Nanobody design against a bdelloid ubiquitin-like protein

A phenylalanine at the end of a helix is the most distinctive residue of this site on a ubiquitin-like domain-containing protein from Bdelloidea. Around it lie neighbouring strands and loops that mix hydrophobic and charged side chains. The binder was a nanobody of 113 residues. All structures and binding outcomes described here were computed, and none was measured.

Target sequence: MVKVWVQCDKNTSEKIKIGPDSDIDDLKQKIFGKADKGKYQATYKGHVLRPSAKVPQDTTDETSIIFSKIGDGPTPGL

Starting nanobody: QVQLQESGGGLVQAGGSLRLSCAASGNTDDLYSMGWYRQAPGKEREFVAAILLRIRTDYADSVKGRFTISRDNAKNTVYLQMNSLKPEDTAVYYCASIGDDYWGQGTQVTVSS

The two are predicted to dock like this:
């Protein structure tokens, strides 16, 4: 198990435990569940992470993986 | 291994309130996201409310403004405060761990007209 810093939108980041070989799809499933994981996009250091990408191992509380709900996010016209 | 146990269900008149509790026991440290689901007879189980990453709340449109999900991390307990209850809220309510697929046995909520 490794620890990774994550957050939803601009909420406070959280440190969670996940398997060391996890990809972004596994992380989404852990947080949002199998049915809803597809509704979220992961961004890290300004880059969208594909579901098959490995979970970054250099996250911090100030530089976390950010999940945003696709289509319903904080989009006042975005 | 995690066990989830719901409580607080019962019979209530329309317009009334109930508070459901979901106590988690076992290896609970990794329960980052928790939710409430419900199933009325002859219907599919539907989402009611979730608390994601211990803080972000999400609600089904049908319960927004009437139901509030909250969490007491020290007690490993998730709550569903249900206000302004309607007969269509009648269902078995299930607590679940999101992402880990642990489910409680359910608690019956019956709202009489």

Residues are numbered sequentially along each chain, without an antibody numbering scheme. Each trial made one change to the parent, meaning the best design up to that point.

Trial 1. Asparagine went in place of the binder's Tyr32 in CDR1, which lay against the target's Ile16 and Lys30 and hydrogen-bonded to the backbone of Lys17. The change was predicted to hurt binding badly. Asparagine kept only the Ile16 contact, and the binder's Asp30 lost its salt bridge to Lys17. The shorter side chain probably could not span helix and strand as tyrosine had.

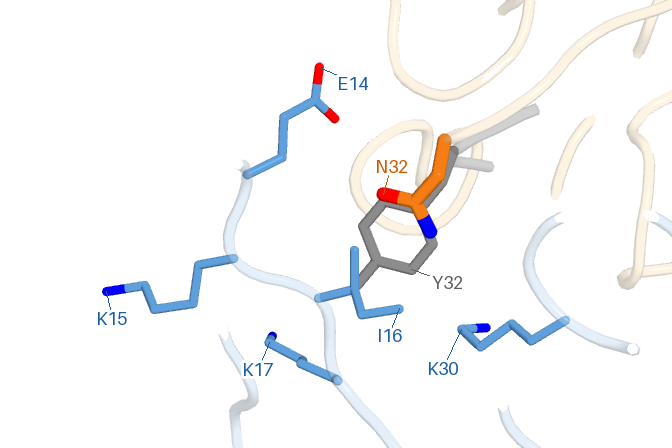
Asparagine in place of Tyr32 near the target's Ile16, Lys17 and Lys30, with the old side chain gray, the new one orange and target residues blue. These views use one predicted model apiece and draw its polar contacts as dashes; a bond that most other predictions lack is treated as absent in the text.

Trial 2. The binder's Ser33 in CDR1 hydrogen-bonded to the backbone of the target's Ile31. With asparagine in its place, binding was expected to weaken greatly. The variant could not be placed reliably on the target. Asparagine can also form hydrogen bonds, but may have been too large so close to the helix.

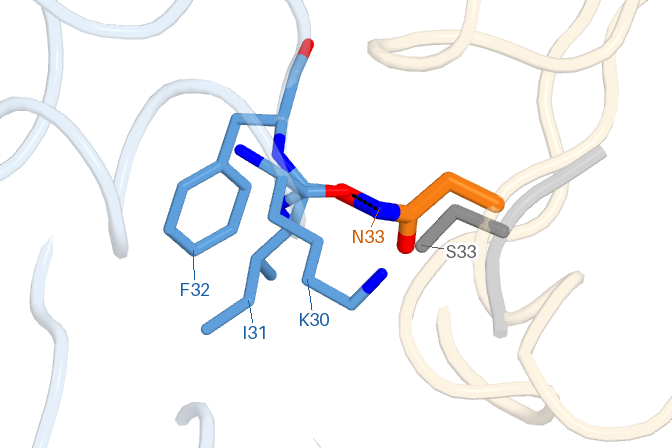
Asparagine in place of Ser33, with the target's Lys30, Ile31 and Phe32.

Trial 3. Valine was tried in place of the same Ser33, the partner of the target's Ile31 backbone. Predicted affinity fell sharply, again without a dependable binding geometry. Valine adds a branch and lacks the hydroxyl, so both size and lost hydrogen bonding may have mattered.

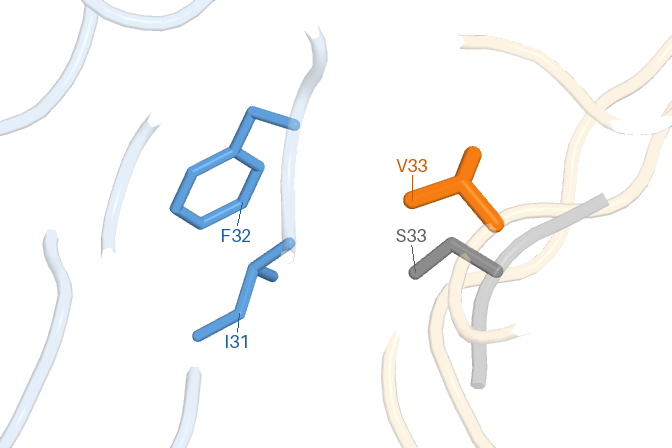
Valine in place of Ser33, with the target's Ile31 and Phe32.

Trial 4. Tryptophan went in place of the binder's Asp100 in CDR3, which formed a salt bridge with the target's Lys30. Modelled binding moved far below the parent's. The indole only grazed Lys30, apparently offering little in exchange for the charge pair.

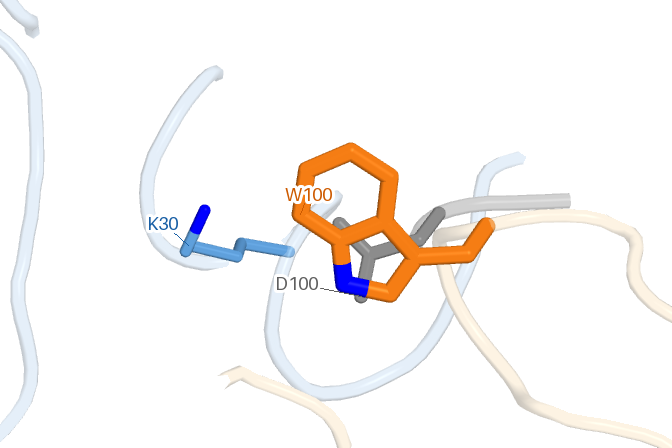
Tryptophan in place of Asp100, with the target's Lys30.

Trial 5. Tyrosine went in place of the binder's Arg54 in CDR2, which made only marginal contact with the target's Glu14. Set against the parent, the variant was superior in predicted binding and was carried forward. Tyr54 rested against Glu14, and the binder's Leu53 now reached that residue too. Despite its opposite charge, arginine had made little use of the glutamate, and a ring probably covered it better.

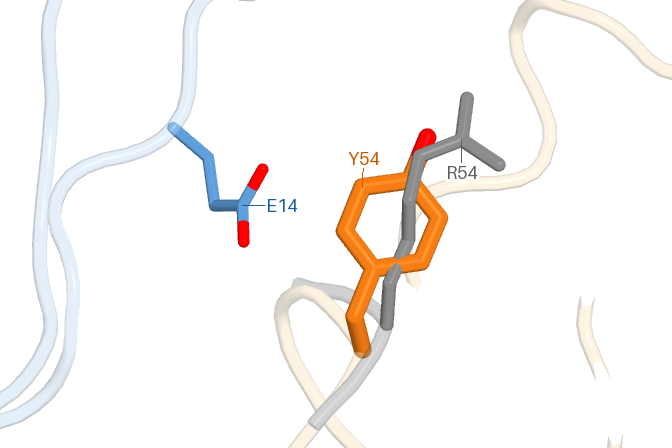
Tyrosine in place of Arg54, with the target's Glu14.

Trial 6. Valine went in place of the binder's Leu53 in CDR2, which nestled among the target's Val6, Gln7, Cys8, Glu14 and Ile31. The change looked very damaging to predicted binding. Valine retained only Glu14 and Ile31, while the binder's Arg56 lost contact with Cys8 and its Asp58 lost a salt bridge to Lys69. Leucine's extra reach seems to have seated the whole loop.

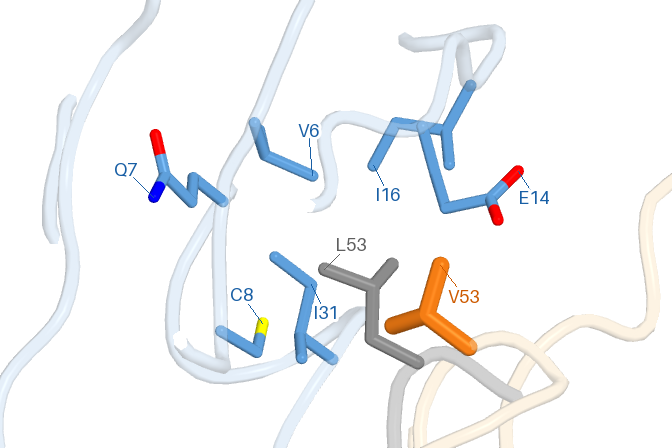
Valine in place of Leu53, with the target's Val6, Gln7, Cys8, Glu14 and Ile31.

Trial 7. The binder's Gly99 in CDR3 lightly brushed the target's Gln29, Lys30 and Gly33. With leucine in its place, binding was expected to become much weaker. No trustworthy arrangement of the complex emerged. There may have been no room for a side chain, or the loop may have needed glycine's backbone freedom.

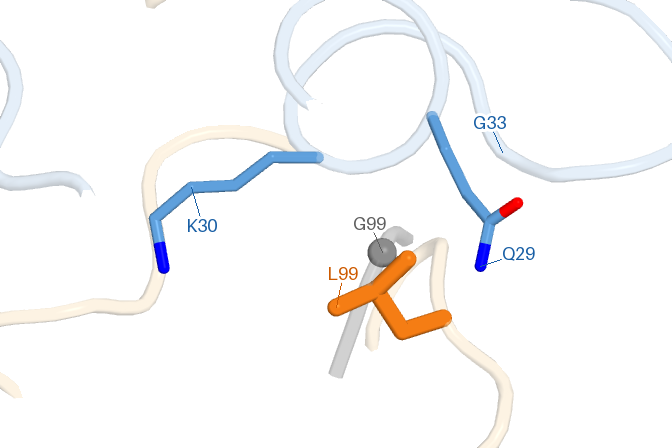
Leucine in place of Gly99, with the target's Gln29, Lys30 and Gly33.

Trial 8. Threonine went in place of the binder's Leu53, which touched the target's strand from Val6 to Cys8 as well as Glu14 and Ile31. Computed affinity dropped steeply, and the binder's position became uncertain. Threonine is as short as valine and more polar, probably a poor match for this largely hydrophobic patch.

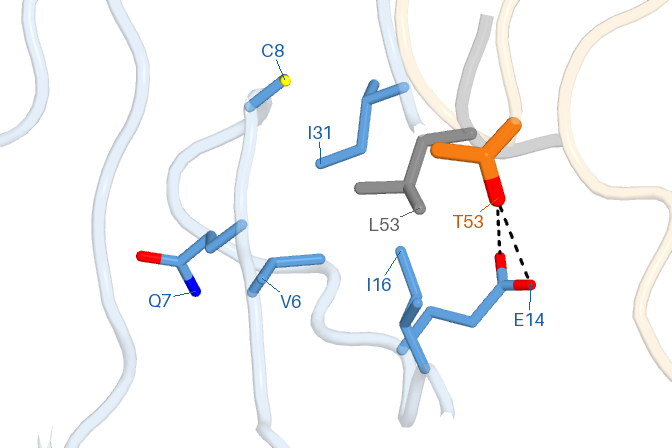
Threonine in place of Leu53, with the target's Val6, Gln7, Cys8, Glu14 and Ile31.

Trial 9. Aspartate went in place of the binder's Ser33, the hydrogen-bond partner of the target's Ile31 backbone. Modelled binding moved sharply downward, with no reliable placement. A carboxylate cannot donate a hydrogen bond to a backbone carbonyl, and, like asparagine and valine, aspartate is larger than serine. Tight space could account for all of these results.

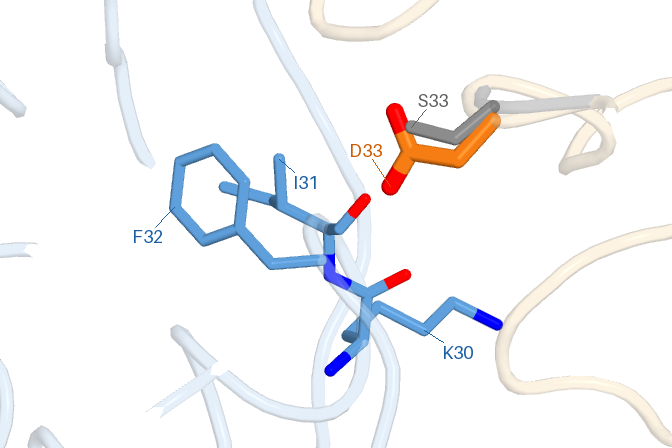
Aspartate in place of Ser33, laid onto the parent's pose, with the target's Lys30, Ile31 and Phe32.

Trial 10. Glycine went in place of the binder's Asp58 in CDR2, removing the side chain that paired with the target's Lys69. The variant was far inferior to the parent in predicted binding. Glycine made no lasting contact, the binder's Leu53 left Gln7 and Glu14, and its Arg56 lost a salt bridge to Asp72. New contacts, from the binder's Phe47 to Pro76 and Gly77 and a backbone hydrogen bond between its Asp30 and the target's Lys30, did not compensate. The Lys69 pair may have held the binder's orientation.

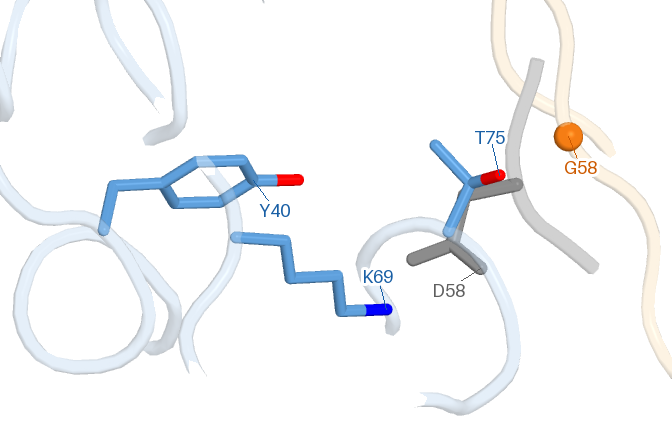
Glycine in place of Asp58, with the target's Tyr40, Lys69 and Thr75.

Trial 11. Lysine went in place of the binder's Tyr32, which contacted the target's Ile16, Lys30 and Lys17 backbone. The change was predicted to harm binding severely, and no well-defined complex was obtained. Losing the ring probably mattered, and a positive charge between target lysines may have added to the cost.

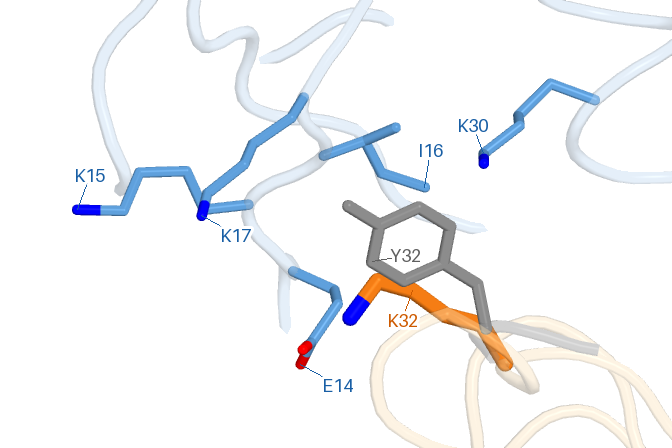
Lysine in place of Tyr32, with the target's Lys15, Ile16, Lys17 and Lys30.

Trial 12. The binder's Leu52 in CDR2 leaned on the target's Phe32. With tyrosine in its place, binding was expected to strengthen, and the variant became the parent. Tyr52 kept Phe32 and added Ile31, although the binder's Leu53 gave up Glu14. The broader ring probably covered the hydrophobic helix end more fully.

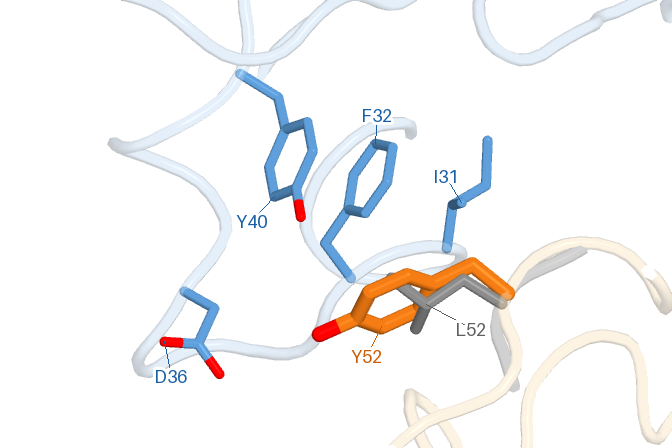
Tyrosine in place of Leu52, with the target's Ile31, Phe32, Asp36 and Tyr40.

Trial 13. Tyrosine went in place of the binder's Asp30 in CDR1, which formed a salt bridge with the target's Lys17. Predicted affinity fell. Tyrosine lay along Lys17 and hydrogen-bonded to it, but those contacts were apparently worth less than the charge pair.

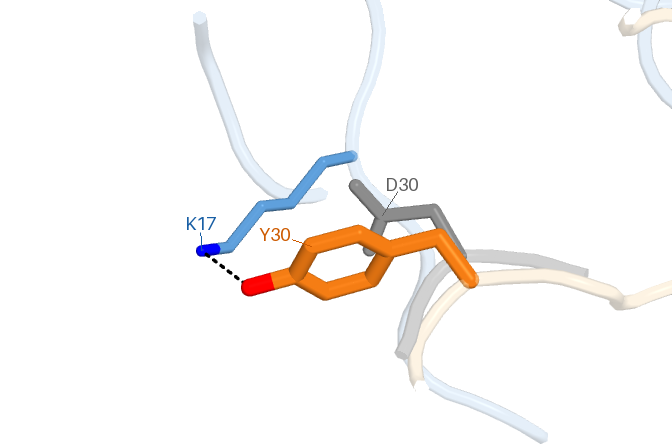
Tyrosine in place of Asp30, with the target's Lys17.

Trial 14. Glutamate went in place of the binder's Tyr32, which bridged the target's Ile16, Lys17 and Lys30. Modelled binding ended far below the parent's, and the docking was uncertain. Neither charge had served here despite the nearby lysines, suggesting that tyrosine's shape and hydrogen bond were what counted.

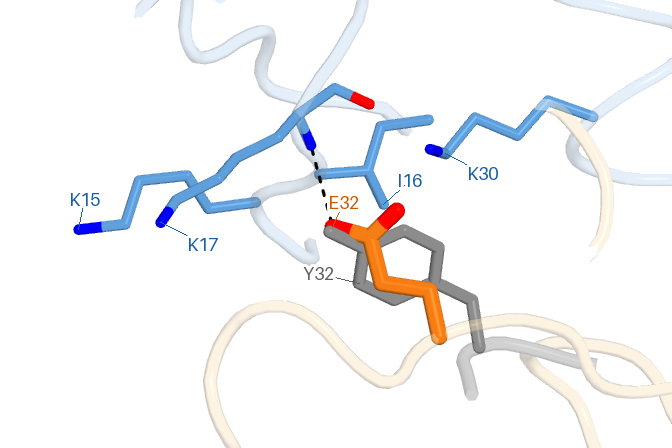
Glutamate in place of Tyr32, with the target's Lys15, Ile16, Lys17 and Lys30.

Trial 15. Asparagine in place of Tyr32 was revisited in the current parent, where the tyrosine still met the target's Ile16, Lys17 and Lys30. Predicted binding was again far inferior. Only the Ile16 contact survived at this position. This time the binder's Asp30 did not lose its salt bridge, pointing to tyrosine's own contacts as the main cost.

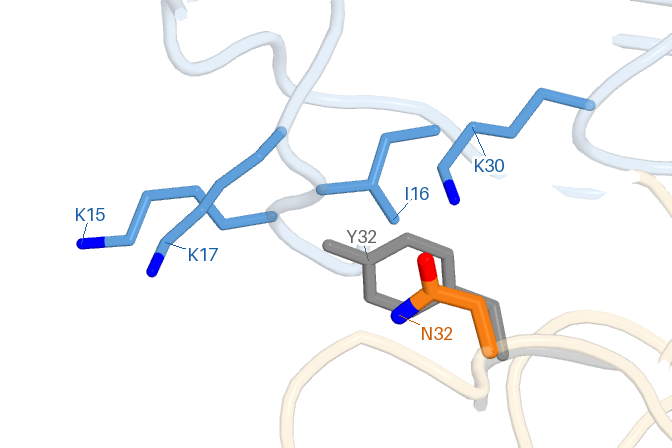
Asparagine in place of Tyr32, with the target's Lys15, Ile16, Lys17 and Lys30.

Trial 16. Tyrosine went in place of the binder's Arg56 in CDR2, which touched the target's Cys8, formed a salt bridge with Asp9 and hydrogen-bonded to Tyr40. The change was predicted to help binding and was kept. Tyr56 gave up both polar interactions and settled against Cys8 and Tyr40. Ring packing there seems to have outweighed the salt bridge.

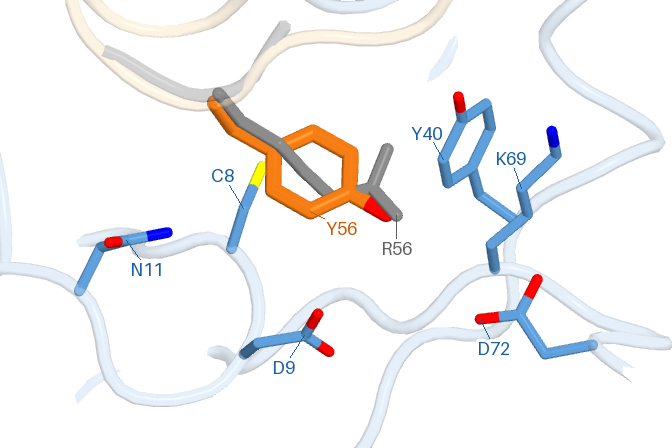
Tyrosine in place of Arg56, with the target's Cys8, Asp9, Asn11 and Tyr40.

Trial 17. The binder's Tyr52 covered the target's Ile31 and Phe32. With arginine in its place, binding was expected to weaken substantially. Arginine still touched Phe32, hydrogen-bonded to its backbone and formed a salt bridge with Asp36, but lost Ile31. Leucine had also lacked Ile31, so the larger penalty may reflect placing a charge against a hydrophobic surface.

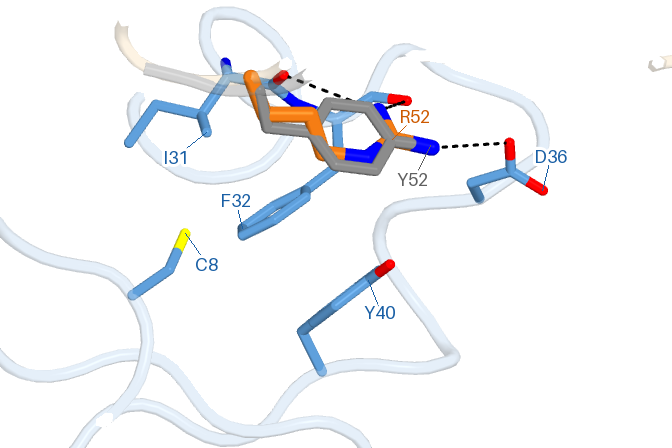
Arginine in place of Tyr52, with the target's Ile31, Phe32 and Asp36.

Trial 18. Phenylalanine went in place of the binder's Gly99, which skimmed the target's Gln29, Lys30 and Gly33. Computed affinity fell steeply. The ring pressed against Lys30, and the binder's Asp100 lost its salt bridge to that lysine. As with leucine, added bulk probably disturbed the loop's close approach to the helix.

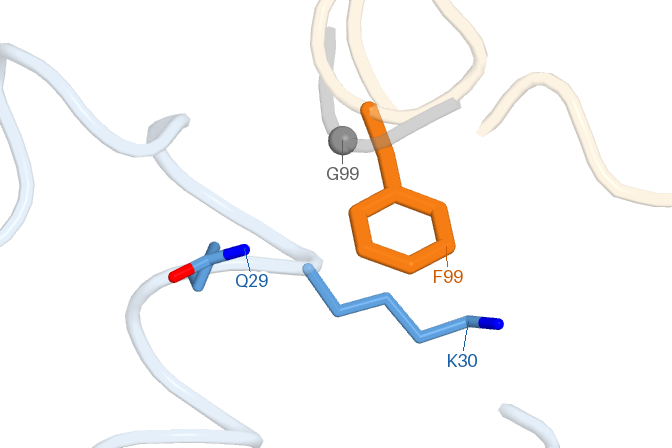
Phenylalanine in place of Gly99, with the target's Gln29 and Lys30.

The best design came from trial 16 and carried tyrosine in place of Leu52, Arg54 and Arg56. It was predicted to bind far better than the starting nanobody, with a confidently modelled interface.

Final nanobody: QVQLQESGGGLVQAGGSLRLSCAASGNTDDLYSMGWYRQAPGKEREFVAAIYLYIYTDYADSVKGRFTISRDNAKNTVYLQMNSLKPEDTAVYYCASIGDDYWGQGTQVTVSS

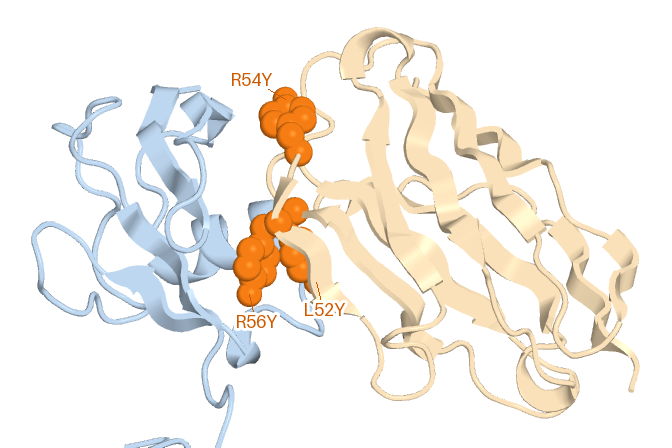
The final complex, with the target pale blue, the binder pale orange and the side chains that differ from the start as orange spheres.

For this target, the predictions favor a CDR2 rich in aromatic and hydrophobic side chains. That means tyrosine at binder position 52 over the target's Ile31 and Phe32, at 54 against Glu14, and at 56 against Cys8 and Tyr40, with leucine at 53 reaching Val6, Gln7, Cys8 and Ile31. In CDR1 they favor Tyr32 spanning the target's Ile16, Lys17 and Lys30, and the small hydroxyl side chain of Ser33 at the Ile31 backbone. They also favor aspartates at binder positions 30, 58 and 100, paired with the target's Lys17, Lys69 and Lys30, respectively.

The binder's Ile55 and Ile98 touched the target's Asn11 and Phe32, and its framework Lys64 sat near the like-charged Lys69, but none was varied. The predictions argue against bulk at binder positions 33 and 99, shorter side chains at 53, charge at 32, arginine at 52, and giving up any of the lysine-paired aspartates, even for an aromatic ring.